Designing a minibinder against ribosomal protein uL30

The target was the bacterial large ribosomal subunit protein uL30: MADEQKKTLHITQVKSSIGYKHDQGETLKALGLGKIGRTVHKVDNPCIRGMIFKVKHLVEVVED

The starting design was this minibinder: GGPDNENEPWPWEEAAALMRAVVAERRPELAAAFDRKVAEADRNRDRPYYSSEDIRDFLIDVFLENGYSRADADAVWDEVVRRR

Every structure and outcome described here was predicted by computer, and none was measured.

The first trial swapped E to K at positions 53 and 65, and the modelled interface deteriorated sharply. In helix 3, E53 had grazed the target's K35 and E65 had formed a salt bridge with its K15. The variant could not be placed reliably. Setting lysines opposite lysines probably brought repulsion, though neither swap was tested alone.

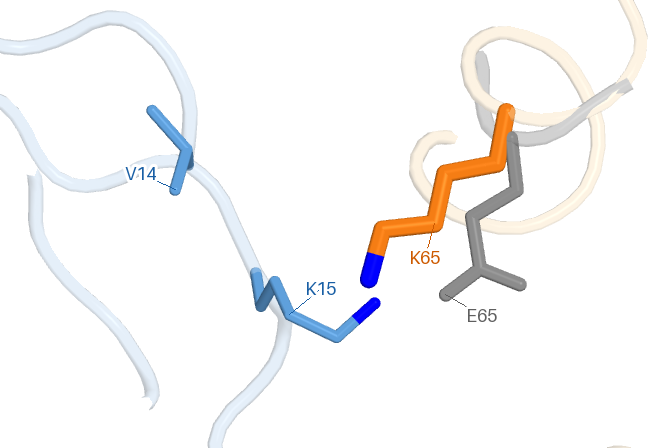
The swap E to K at position 65 is overlaid on the earlier pose near the target's V14 and K15, with the old side chain gray, the new one orange and target residues blue. Throughout, dashed lines are the polar contacts of just the one model drawn; some don't hold up in repeat predictions, and the text doesn't count them.

Next came N to K at position 44, with a large deterioration in the modelled interface. N44, in helix 2, had rested against the target's G19, but with lysine the binder's position became uncertain. A long, positive side chain may have fitted poorly so close to the target's backbone.

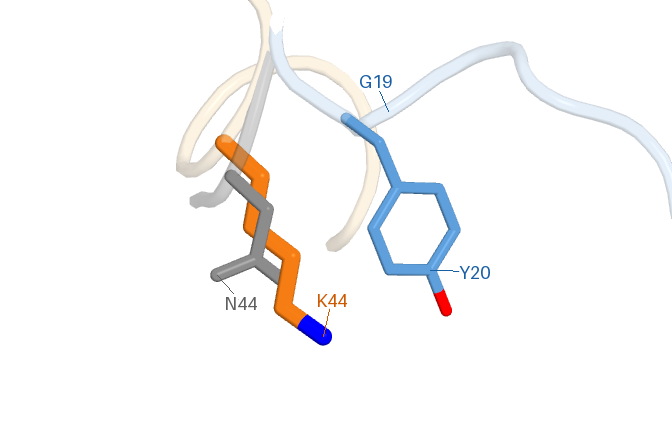
Position 44 changes from N to K beside the target's G19 and Y20.

With R to Q at position 47, the modelled interface improved, and this variant became the current lead. Both side chains at this loop position lay against the target's H22 and hydrogen-bonded to it, so the contacts did not explain the gain. Shedding a positive charge near a lysine-rich surface may have helped.

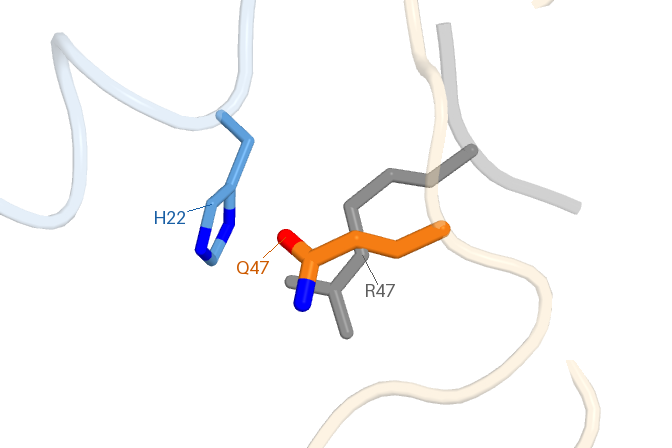
The swap R to Q at position 47 appears with the target's H22.

Swapping D to V at position 46 made the modelled interface deteriorate. In the loop, D46 had touched the target's H22 and hydrogen-bonded to its backbone, whereas valine only brushed the target's I18 and G19. The binder's N44 gained contact with G19, but its Q47 lost the hydrogen bond to H22. Valine's side chain cannot hydrogen-bond, which probably loosened the loop's hold.

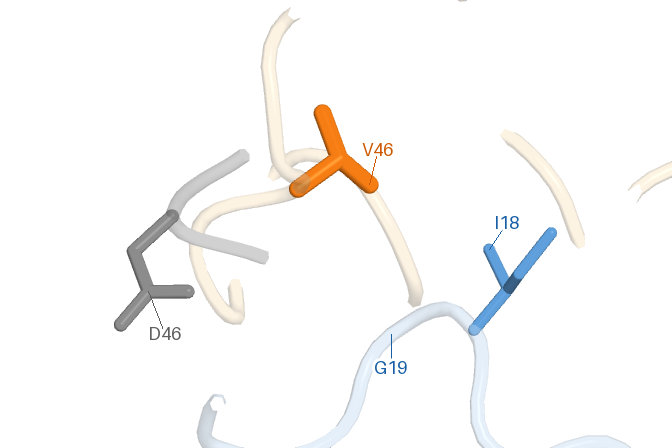
Position 46 changes from D to V near the target's I18 and G19, with the old binder overlaid on the new pose.

The following trial paired I to L at position 55 with D to E at position 57. The modelled interface improved, and both swaps entered the current lead. In helix 3, L55 settled against the target's I18, which isoleucine had only skimmed. E57 kept the contact with the target's K35 and the hydrogen bond to its I36 backbone, although both it and the binder's I60 stopped packing against I36. A snugger hydrophobic fit at I18 was a plausible cause, but neither swap could be credited alone.

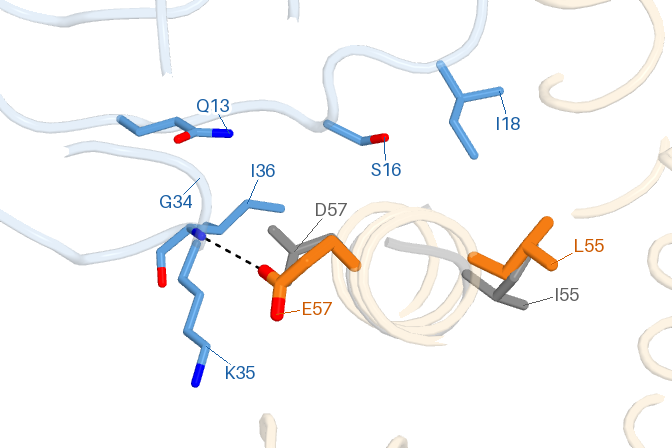
The swaps I to L at position 55 and D to E at position 57 are shown with target residues including I18, K35 and I36.

After E to S at position 57, the modelled interface deteriorated greatly. Glutamate had lain along the target's K35 and bonded to the backbone of its I36, while serine left the binder without a dependable placement. Since aspartate had also made these contacts, serine probably lacked the necessary reach or negative charge.

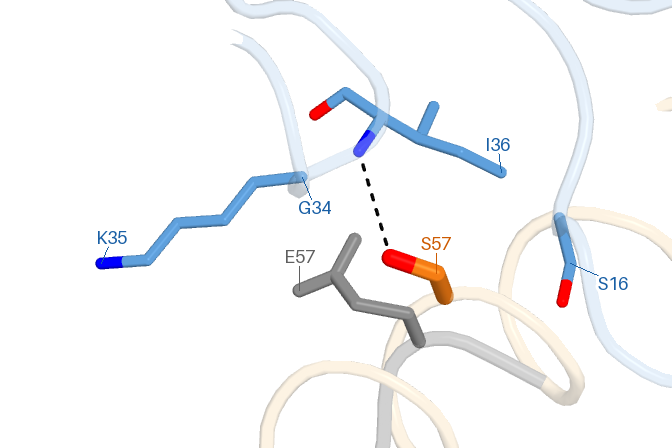
Position 57 changes from E to S near the target's G34, K35 and I36.

Combining D to L at position 54 with F to G at position 58 brought a steep deterioration in the modelled interface. Both original helix 3 residues had pressed against the target's I18, and D54 had also formed a salt bridge with its K29. No credible complex emerged. Leucine removed a charge, while glycine removed a large ring and tends to weaken helices, so either could have been responsible.

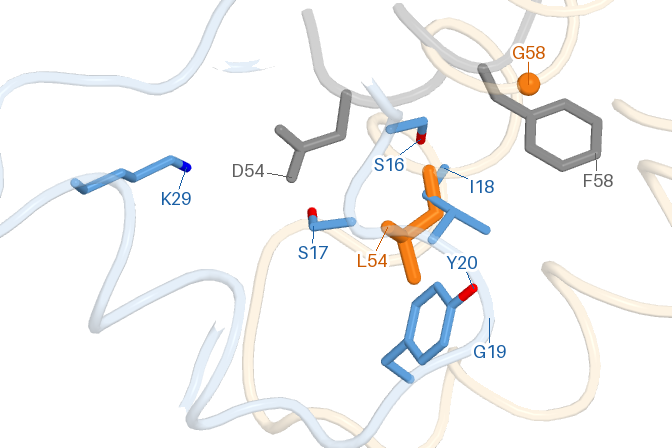
The swaps D to L at position 54 and F to G at position 58 are overlaid on the earlier pose around the target's I18 and K29.

The modelled interface also deteriorated markedly with D to Q at position 46. Aspartate had nestled against the target's K21 and H22 and bonded to the H22 backbone, but glutamine kept no consistent contact. Given the valine result, the site seemed to need more than polarity, perhaps a short side chain with a negative charge.

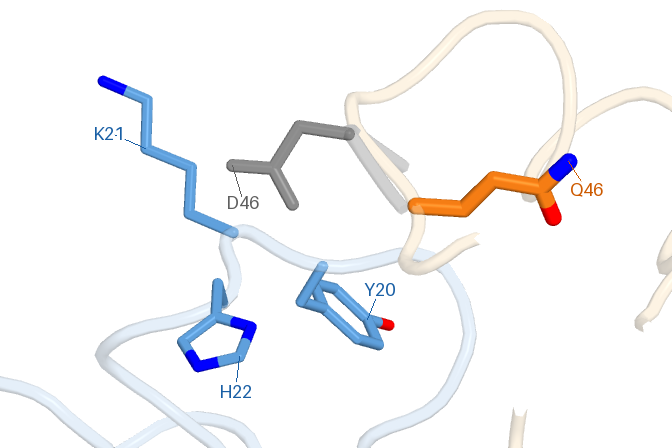
Position 46 changes from D to Q beside the target's Y20, K21 and H22.

Another trial made the swaps D to N at position 46 and F to L at position 58, and the modelled interface deteriorated severely. D46 had held the target's K21 and H22, and F58 its I18, but the variant's placement was uncertain. Asparagine has nearly the shape of aspartate without the charge, which hinted that charge mattered. The smaller leucine could equally have been to blame.

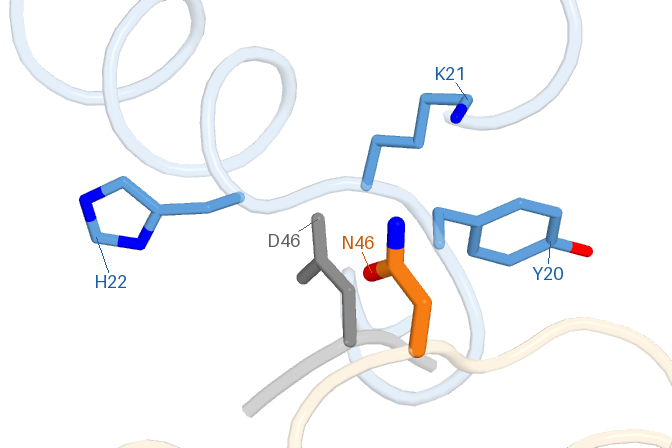
The swap D to N at position 46 appears with the target's Y20, K21 and H22.

When D was swapped to M at position 61, the modelled interface deteriorated. Methionine still touched the target's K15, S16 and I36 from helix 3, but lost aspartate's hydrogen bond to the S16 backbone. The binder's E65 also lost its salt bridge with K15, while its K37 no longer sat near that like charge. Packing alone apparently could not replace the polar contacts.

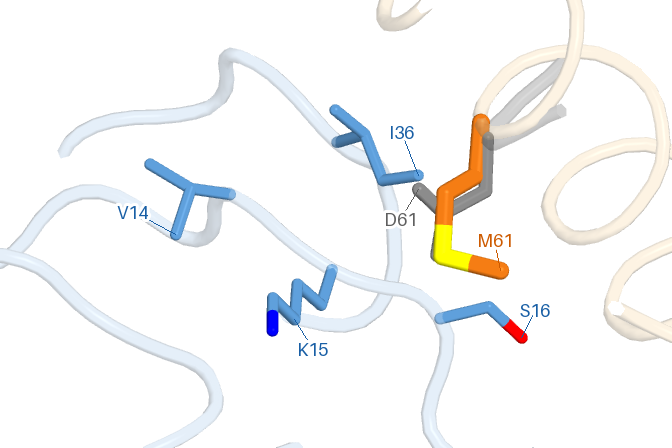
Position 61 changes from D to M among the target's V14, K15, S16 and I36.

A swap of I to V at position 60 improved the modelled interface and was carried into the current lead. Isoleucine in helix 3 had by then made only glancing contact with the target's I36, whereas valine sat against it. Being one carbon smaller may have let the side chain settle more comfortably.

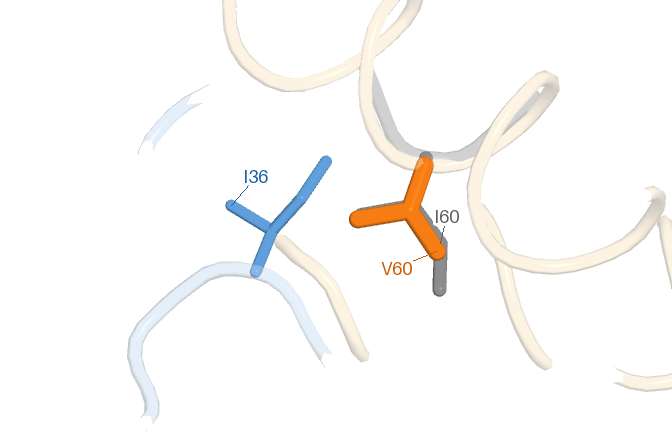
The swap I to V at position 60 is shown beside the target's I36.

Changing Q to H at position 47 led the modelled interface to deteriorate. Histidine still touched the target's H22 but lost the hydrogen bond, and the binder's V60 came away from the target's I36. The rigid ring may have been less able than glutamine or arginine to find a bonding angle.

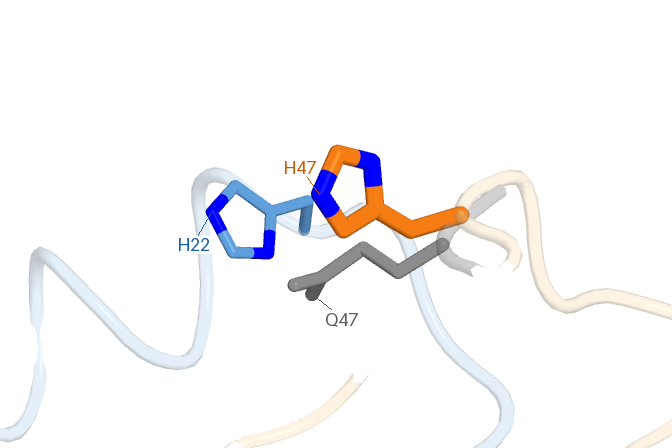
Position 47 changes from Q to H opposite the target's H22.

Then D to F at position 54 was tried with E to I at position 57, and the modelled interface deteriorated drastically. The variant had no trustworthy placement. Its hydrophobic side chains could supply neither D54's salt bridge with the target's K29 nor a carboxylate like E57's beside the target's K35 and I36. Either loss might have accounted for the result.

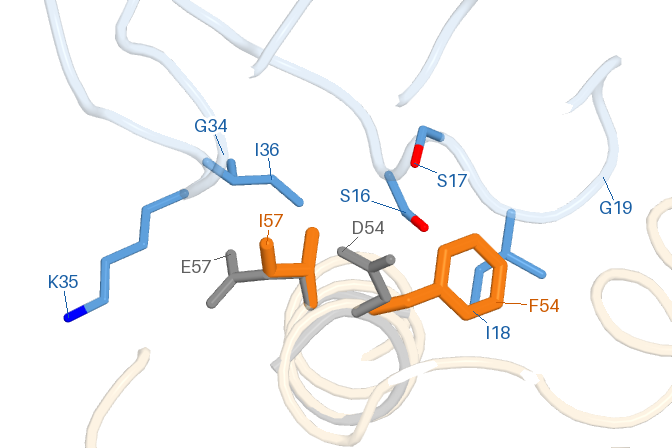
The swaps D to F at position 54 and E to I at position 57 are overlaid on the earlier pose near the target's I18, K35 and I36.

Swapping E to D at position 65 left the modelled interface essentially unchanged, and the current lead kept its glutamate. Both residues formed a salt bridge with the target's K15, suggesting that charge mattered more than length here.

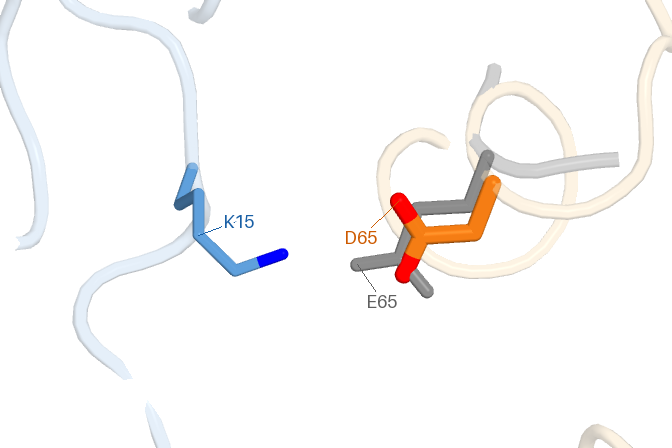
Position 65 changes from E to D next to the target's K15.

A large deterioration in the modelled interface followed A to V at position 41 together with R to K at position 70. In helix 2, valine kept alanine's contact with the target's I18 and also reached its G19. In helix 4, lysine bonded to the target's I36 backbone as arginine had. These contacts did not explain the decline, and neither swap could be singled out.

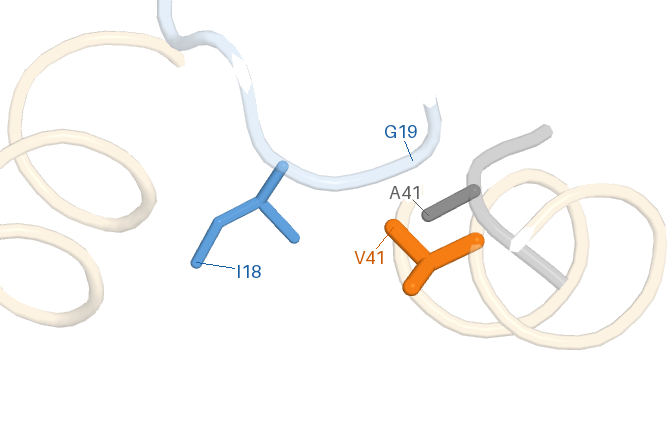
The swap A to V at position 41 appears with the target's I18 and G19.

With F to Y at position 58, the modelled interface deteriorated. Tyrosine stayed against the target's I18 and additionally touched its S16. The added hydroxyl may have been awkward to accommodate in a site that suited a plain hydrophobic ring.

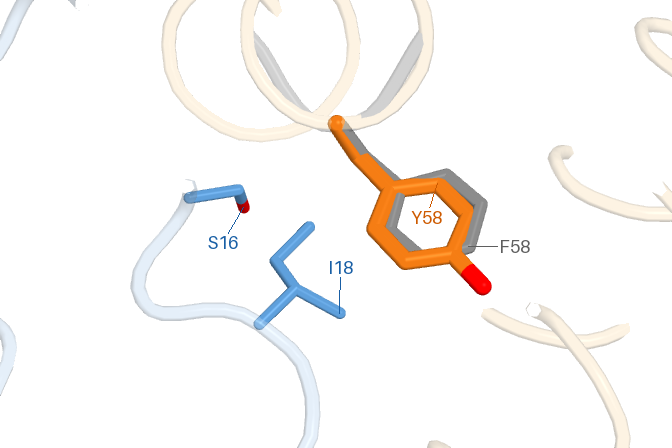
Position 58 changes from F to Y near the target's S16 and I18.

The best design carried R to Q at position 47, I to L at position 55, D to E at position 57 and I to V at position 60. Its modelled interface was predicted with confidence and had improved greatly over the start.

Its sequence was: GGPDNENEPWPWEEAAALMRAVVAERRPELAAAFDRKVAEADRNRDQPYYSSEDLREFLVDVFLENGYSRADADAVWDEVVRRR

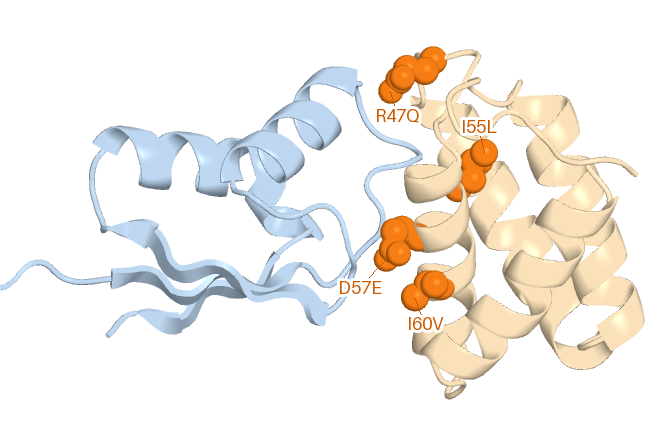
The final complex has the target in pale blue, the binder in pale orange and side chains that differ from the start as orange spheres.

The predictions favored a binder that surrounded the target's I18 with the largely hydrophobic W12, A41, Y50, L55 and F58, and met the target's I36 with a small valine at position 60. At position 58, phenylalanine was preferred to tyrosine.

Around this core, they favored acidic residues facing the target's lysines: D46 by K21, D54 by K29, E57 by K35, and D61 with either E or D at position 65 by K15. The binder's D46, E57, D61 and R70 also hydrogen-bonded to the target's backbone, and neutral, flexible Q47 best suited the target's H22.

The predictions argued against adding lysines near this positive surface, as at position 44, and against replacing the acids at positions 46, 57 and 61 with uncharged residues. Evidence for D54, A41 and R70 was less direct, since they were changed only in paired swaps. Overall, the favored swaps were modest ones that kept these polar contacts and refined the fit beside them.